Designing a helical minibinder against a bacterial GntR-type protein

The site on this target, a bacterial HTH GntR-type domain-containing protein, posed a problem of mixed chemistry. Leucines, a phenylalanine and a tryptophan lay among arginines, glutamates, serines and glutamines, spread over several helices and a pair of short strands. A binder had to cover the greasy surface without leaving the neighbouring polar groups short of partners. Nothing described here was made or assayed, so every structure and every effect on binding is a prediction.

Target sequence: MAREGSINLTQGAYEDLRADLLSCRIAPGSRLKVQELCDRLSVSLGAIREALSRLTSEGLVVAEPQRGFRAAPISAEDLLDLTKTRIQIETLCIRRAIEVGDVAWESQLVAALHRLSRTPEHTPDDPVHSSDEWATAHAAFHKALVGGCDSRWLLRLRDQLYDQSERYRRRSVSLAPNARNISKEHQDLANAVLDRDTEKAAELLAAHLAVTTDILLAAEADDLPARKTIVRA

Starting binder: DDDDDDDDEELERAFSEFLRKYRKKLRKVLEALERAQDSGNPEDEEEFMELLAELFEFQDEFERAIAEADERR

This is the structural model for those sequences.
Amino acid sequence: MAREGSINLTQGAYEDLRADLLSCRIAPGSRLKVQELCDRLSVSLGAIREALSRLTSEGLVVAEPQRGFRAAPISAEDLLDLTKTRIQIETLCIRRAIEVGDVAWESQLVAALHRLSRTPEHTPDDPVHSSDEWATAHAAFHKALVGGCDSRWLLRLRDQLYDQSERYRRRSVSLAPNARNISKEHQDLANAVLDRDTEKAAELLAAHLAVTTDILLAAEADDLPARKTIVRA
Amino acid sequence: DDDDDDDDEELERAFSEFLRKYRKKLRKVLEALERAQDSGNPEDEEEFMELLAELFEFQDEFERAIAEADERR
């Protein structure tokens, strides 16, 4: 009971911090003071340390001796590299999903697409940034696209790359250009996967991620450093 | 560093060392992926998958070590 309760507190702290990091409510590159986190989240130092170890493993937190813990920084260079790597890994995951995935997986993908289509991208009080609800549905859709993949290691890497890229999307003023129809992109991609058309699905995925990155780079040109901020000891 | 009295310098050092090693391992994983995609042969794909598994085993060992140290406190 007590051990299970401690695990639940650590998991809760991890999830809360992760949400703050992904949404950029904790600014990229900013200092993370462990005692302040303990106070804010009402958990022990141990729980924060364990949560930070997972977040560090997942690329969302960095540490340097005598410089403390920080939210992982961002840069245009990192976003471009991340997008290239995501395309490579997610294409492998989609290929495996199409090869071995079953009807249960197809049903999950259809359900995730439907939920995303029914979720407003913005709330009335923030018409420019994606809502938490839409971000959750969007992440679930992209996870469902690859959910038929039979490699837990590939899926784990895919998840970590997705999370690292999510910060860029959530930080940005994410207004789609008038010519872009993101819902149609998601629909076409899902249909290619459901049709088991590997080449078309790979093409659509690469285009979807590349266009998104181009929009993010253009929208954040003044605010996104060319290179990651250097943290000096 | 005088400004980190709320932090454990030993802990920061452990995390930093983990990150340094993790980054080297991740680089090898991604290089192996590139070779597998360039060659298309199953032996290169198997190497990529083995290195990927090793990366996550290293990650899990780190997280477990932190959790075990916390339980002793």

The starting design had 73 residues and met the target with two helices. In the model, its first helix laid Leu11, Phe15, Phe18 and Leu19 across a target surface that included Thr56 and Phe69. Its second helix set Phe48, Met49, Leu52 and Phe56 against the region of target Trp153, Leu154 and Leu157, then continued past target Ser57, Ser53 and Glu50. Each variant was built on the incumbent, the best design up to that point, and compared with it.

1. Phe15 to Tyr, together with Leu33 to Ile, gave a far poorer predicted binder. The variant could not be placed on the target with confidence. In the starting design, binder Phe15 had nestled among target Leu52, Ser53, Thr56 and Phe69, whereas binder Leu33 had only grazed target Gln88, Ile89 and Leu92. A hydroxyl added to so enclosed a ring would need both room and a hydrogen-bond partner, which made the tyrosine the likelier culprit, although the paired mutations could not be separated. The starting design remained the incumbent.

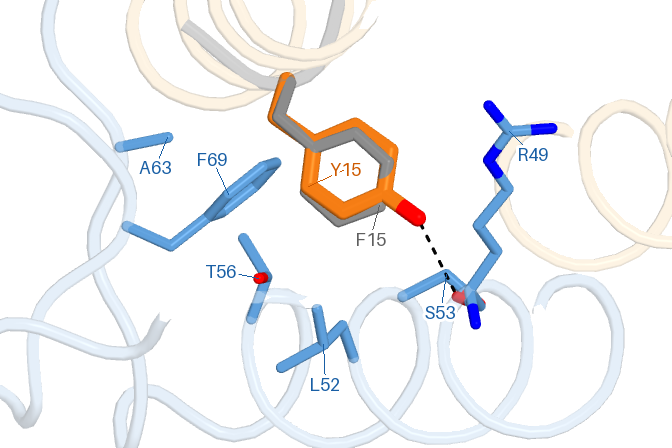
Binder Phe15 to Tyr near target Leu52, Ser53, Thr56 and Phe69, with the old side chain in gray, the new one in orange and target residues in blue. Only one of the repeated predictions is pictured each time, with dashes for its possible hydrogen bonds; only those that persist from model to model count as bonds in the text.

2. With Gln59 to Leu, the binder was predicted to bind much more weakly. Binder Gln59, on the second helix, had rested against target Ser57 and hydrogen-bonded to target Gln160; with leucine there, no reliable binding arrangement emerged. Leucine is of similar size but can neither donate nor accept a hydrogen bond through its side chain, so it probably left a polar part of the target unsatisfied. The glutamine stayed.

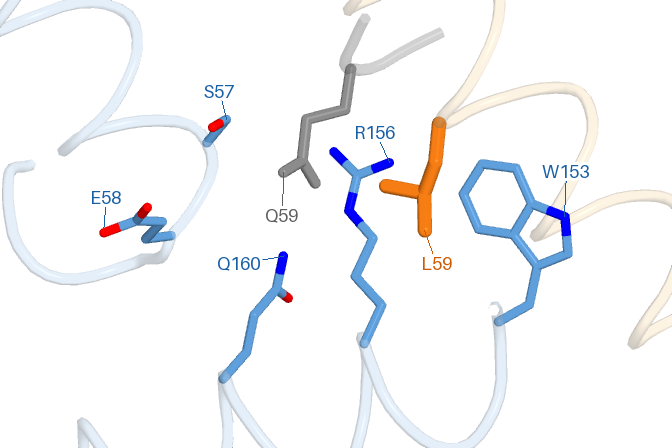
Binder Gln59 to Leu, with target Ser57, Trp153, Arg156 and Gln160.

3. Asp7 to Glu left predicted binding essentially unchanged. The aspartate, in the binder's acidic N-terminal stretch, had made no lasting contact, and the longer glutamate reached target Arg49 to form a salt bridge. An exposed ion pair often gains little over the same charges surrounded by water, which may be why it brought no advantage. The mutation was not carried forward.

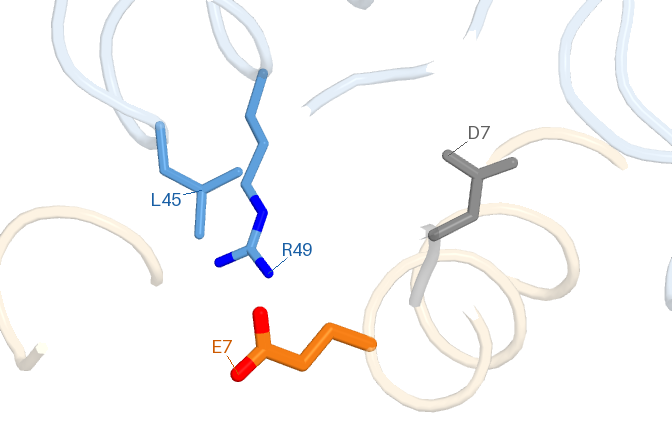
Binder Asp7 to Glu near target Leu45 and Arg49, with the old binder laid onto the new pose.

4. Phe15 to Thr came out behind in the prediction. The threonine still touched target Thr56 and Phe69 and picked up Ala63, but it lost target Leu52 and Ser53, which the ring had reached. A short, partly polar side chain apparently could not fill the space that phenylalanine occupied. Here the mutation stood alone, so the loss could be assigned to binder position 15, and Phe15 was retained.

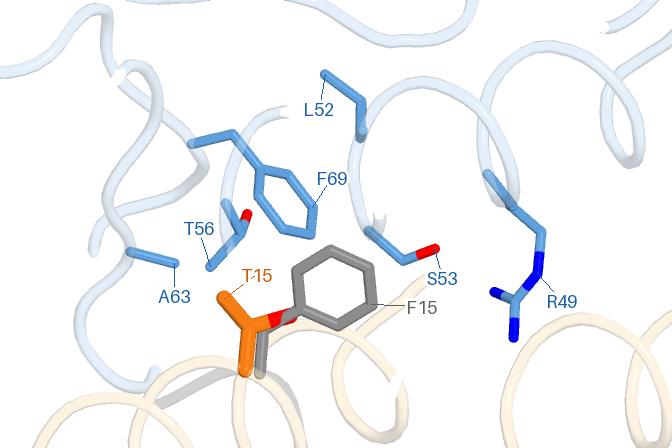
Binder Phe15 to Thr, with target Leu52, Ser53, Thr56, Ala63 and Phe69.

5. The Leu19 to Met variant was about level with the incumbent in the prediction. Methionine kept the leucine's contacts with target Thr56 and Val62 and extended to target Ala63, while elsewhere binder Ile66 lost touch with target Glu50. This first-helix position seemed to accept either aliphatic side chain, and the incumbent kept its leucine.

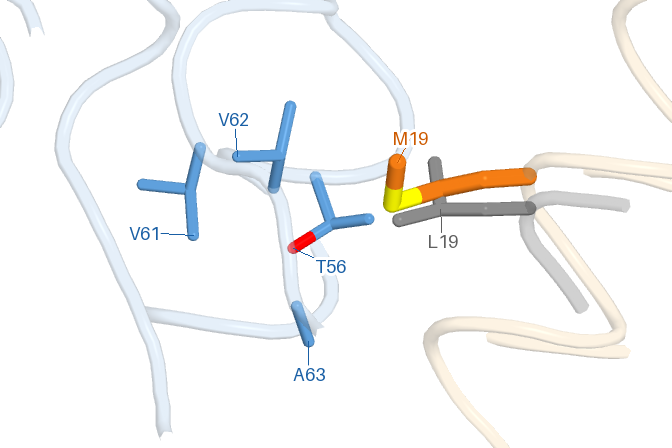
Binder Leu19 to Met, with target Thr56, Val61, Val62 and Ala63.

6. Gln37 to Leu produced a better predicted binder. The glutamine, late in the binder's first helix, had only brushed target Gln88, but the leucine settled against it. Binder Glu34, about a turn away, also gained a salt bridge to target Lys84. A glutamine has methylene groups that a nonpolar neighbour can cover, and the leucine plausibly used these and steadied this end of the helix. The variant became the incumbent.

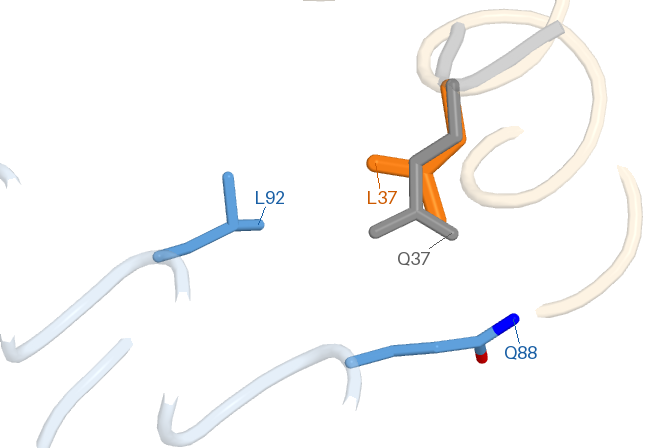
Binder Gln37 to Leu, with target Gln88 and Leu92.

7. Phe56 to Leu, combined with Ala67 to Ser, fell far behind in the prediction. No trustworthy model of the complex was obtained. Binder Phe56 had lain among target Trp153, Arg156, Leu157 and Gln160, and binder Ala67 against target Glu50. Leucine lacks the broad, flat face that suits tryptophan and arginine neighbours, and serine is less favourable than alanine within a helix. The lost ring looked the larger disturbance, but either mutation could have contributed, and neither was kept.

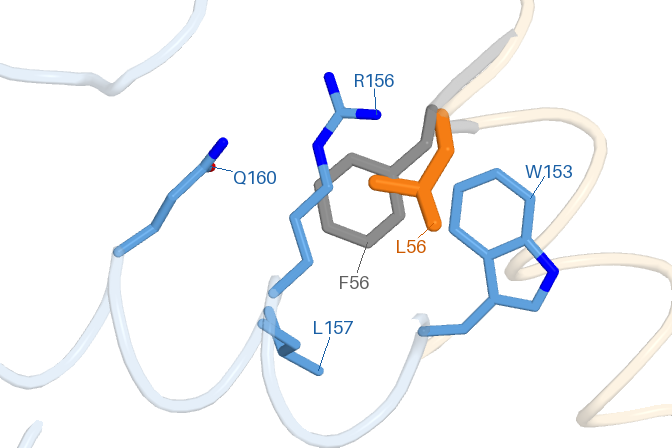
Binder Phe56 to Leu near target Trp153, Arg156, Leu157 and Gln160, with the variant laid onto the earlier design's pose.

8. A variant carrying Phe15 to Gln and Glu34 to Ala was predicted to bind far more weakly. Its position on the target was too uncertain to yield contacts. It had replaced the ring beside target Leu52 and Phe69 with a polar amide, and had also removed the carboxylate that paired with target Lys84 and hydrogen-bonded to target Gln88. The result agreed with a need for phenylalanine at binder position 15, though it could not show what Glu34 was worth alone. The incumbent stood.

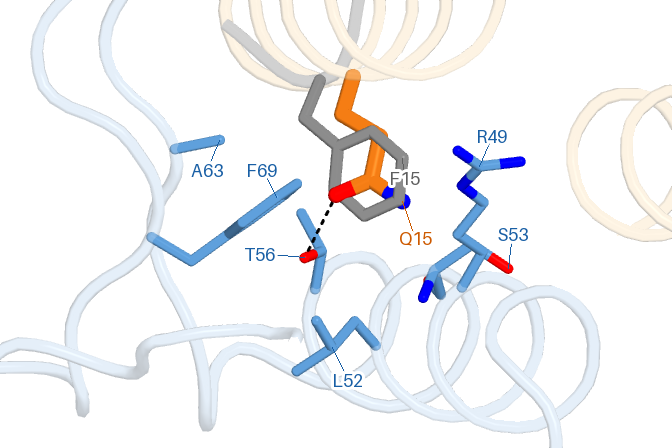
Binder Phe15 to Gln, with target Leu52, Ser53, Thr56 and Phe69.

9. Leu11 to Tyr made a much poorer predicted binder. The tyrosine touched target Arg49 and Phe69, as the leucine had, but its neighbour, binder Glu12, lost a hydrogen bond to the backbone of target Gln66 and its contacts with target Gly68 and Phe69. New interactions did not compensate: binder Asp8 paired with target Arg49, binder Phe15 reached target Ala63, and binder Tyr22 hydrogen-bonded to the backbone of target Ser57. The bulkier ring may have shifted the first helix out of its seat. Leu11 was kept.

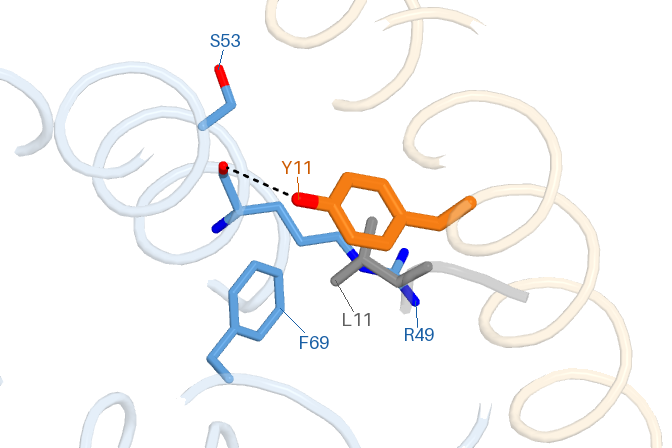
Binder Leu11 to Tyr, with target Arg49, Ser53 and Phe69.

10. After Glu63 to Asp, the design came out a long way behind in the prediction. The glutamate on the binder's second helix had lain along target Arg54 and hydrogen-bonded to target Ser57. Aspartate, one methylene shorter, lost both and instead touched and hydrogen-bonded to target Ser53. Since the charge was unchanged, reach was probably what mattered, perhaps along with aspartate's weaker preference for helices. The incumbent retained Glu63.

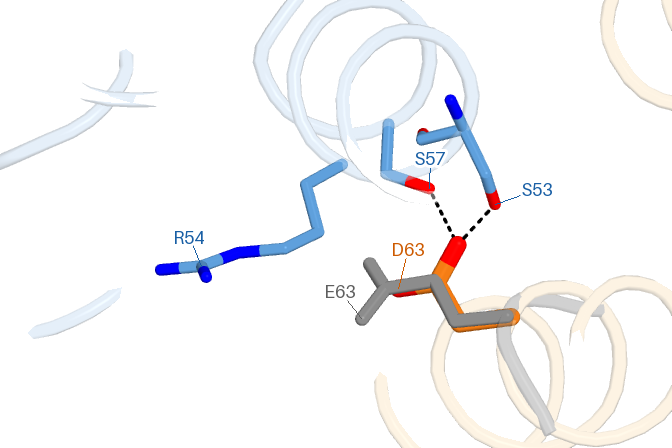
Binder Glu63 to Asp, with target Ser53, Arg54 and Ser57.

11. Leu33 to Ile with Leu37 to Met was predicted to bind more weakly. In the incumbent, binder Leu33 now sat firmly against target Gln88 and Ile89, whereas isoleucine made only glancing contact with these and Leu92. Methionine at binder position 37 still met target Gln88. The visible loss was thus at position 33, where branching near the backbone may have spoiled the fit, but the methionine could not be cleared. Both leucines stayed.

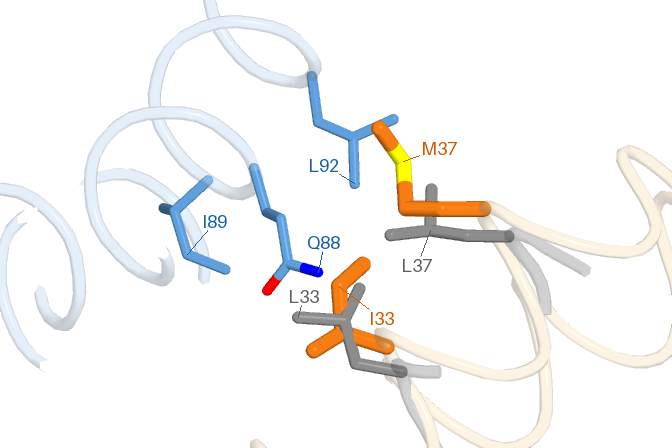
Binder Leu33 to Ile and Leu37 to Met, with target Gln88, Ile89 and Leu92.

12. Glu45 to Met came out ahead in the prediction. This glutamate, early in the binder's second helix, had formed a salt bridge with target Arg96 in the starting model, but in the incumbent it had no consistent partner. Methionine lay against target Leu92. Exchanging an idle charge for a flexible nonpolar chain likely extended the hydrophobic patch formed by nearby binder Phe48 and Met49. This variant took over as incumbent.

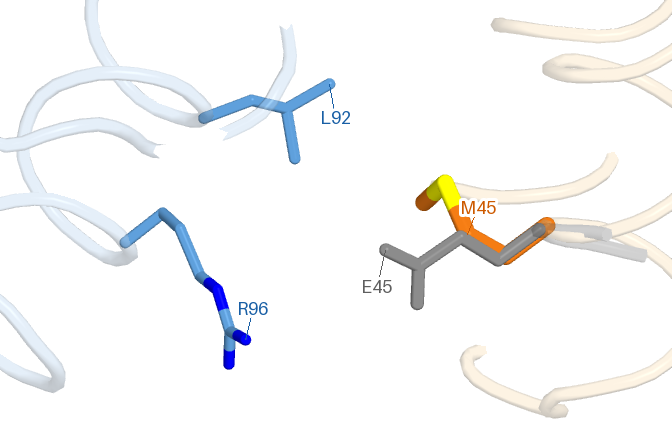
Binder Glu45 to Met, with target Leu92 and Arg96.

13. With Phe56 to His, the design was a far poorer predicted binder. It adopted a different pose, in which the histidine hydrogen-bonded to target Asp214, and the phenylalanine's contacts with target Trp153, Arg156, Leu157 and Gln160 were gone. The new bond belonged to another arrangement and was no sign of a good fit at the original site. Taken with the leucine in variant 7, this suggested that binder position 56 needed a ring both large and nonpolar. Phe56 remained.

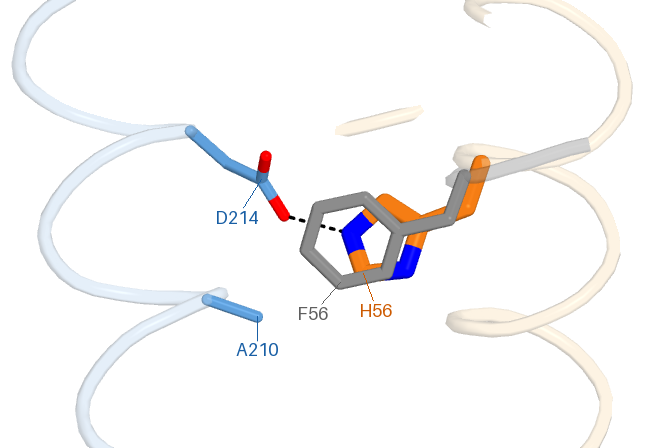
Binder Phe56 to His near target Ala210 and Asp214, with the old binder laid onto the new pose.

14. Predicted binding weakened with Asp60 to Leu. The binder's aspartate had formed a salt bridge with target Arg156, which the leucine scarcely reached. Unlike the ion pair added in variant 3, this one adjoined the hydrophobic centre of the interface and may have held the arginine against binder Phe56. The mutation was dropped.

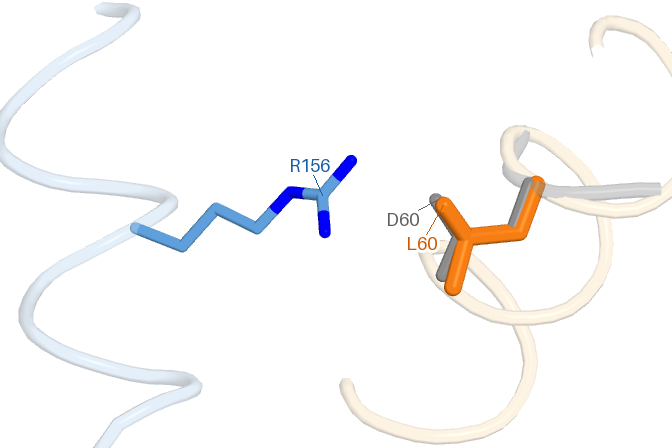
Binder Asp60 to Leu, with target Arg156.

15. The variant with Glu12 to Met and Ala53 to Ile was predicted to bind more tightly. Binder Met12 gave up the glutamate's hydrogen bond to the backbone of target Gln66, but kept contact with target Gly68 and Phe69 and spread onto Ala63 and Glu64 of the adjacent strand. Binder Ile53 met target Trp153, as the alanine had, with a larger side chain. Either could have buried more nonpolar surface, so the credit belonged to the pair. Both mutations passed into the new incumbent.

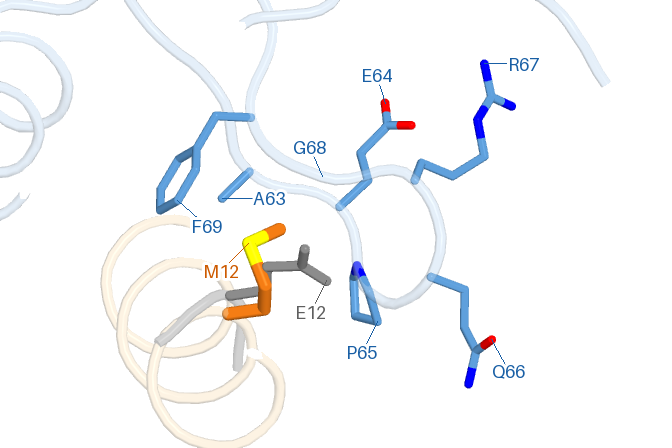
Binder Glu12 to Met, with target Ala63, Glu64, Gln66, Gly68 and Phe69.

16. Ile53 to Arg, paired with Ile66 to Val, made no appreciable difference to predicted binding. The arginine still lay against target Trp153, and the valine preserved the contacts with target Arg49, Glu50 and Ser53. Arginine can present its aliphatic stem or its flat guanidinium to an indole, which may explain the tolerance, though opposing effects of the two mutations could also have cancelled. Neither was adopted.

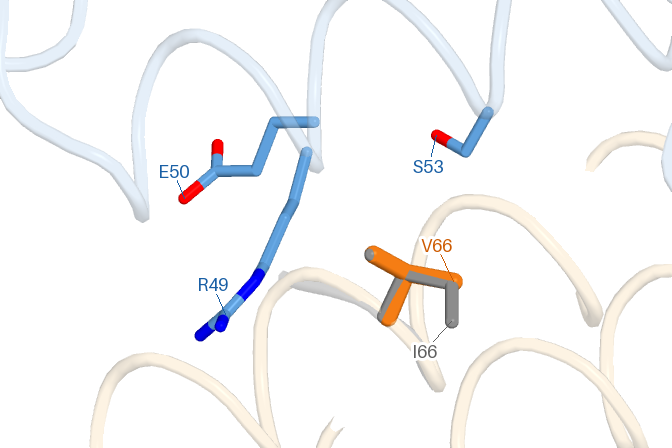
Binder Ile66 to Val, with target Arg49, Glu50 and Ser53.

The best design overall was variant 15, which differed from the start by Glu12 to Met, Gln37 to Leu, Glu45 to Met and Ala53 to Ile. It was a far better predicted binder than the starting design, and its interface was modelled with confidence.

Final binder: DDDDDDDDEELMRAFSEFLRKYRKKLRKVLEALERALDSGNPEDMEEFMELLIELFEFQDEFERAIAEADERR

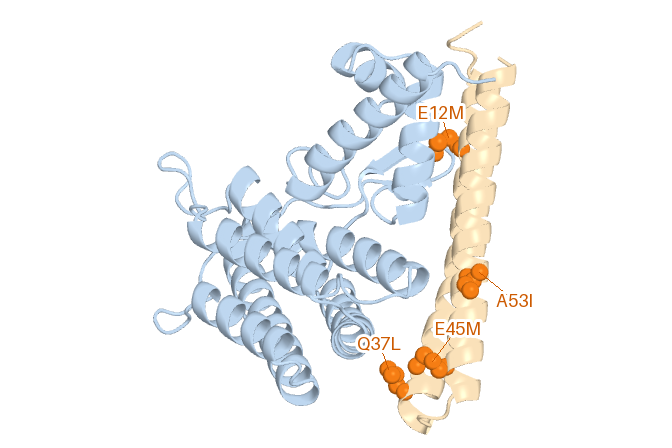
The whole final complex, with the target in pale blue, the binder in pale orange and the side chains that differ from the start as orange spheres.

Against this target, the predictions favoured two phenylalanine anchors on the binder: Phe15 among target Leu52, Thr56 and Phe69, and Phe56 beside target Trp153 and Leu157. Every variant that replaced either fared worse. They also favoured polar side chains of the proper reach on the second helix, with Gln59 meeting target Gln160, Asp60 meeting target Arg156 and Glu63 meeting target Ser57. Leucine suited binder position 11 far better than tyrosine, while position 19, and apparently 53 and 66, allowed some latitude.

The predicted gains came from aliphatic side chains around this centre: binder Leu37 against target Gln88, binder Met45 against target Leu92 and, as a pair, binder Met12 and Ile53 against the target's strands and Trp153. The changes to avoid were shrinking the anchors or making them polar, adding a bulky ring at position 11, shortening Glu63, and putting leucine in place of the second helix's polar contacts.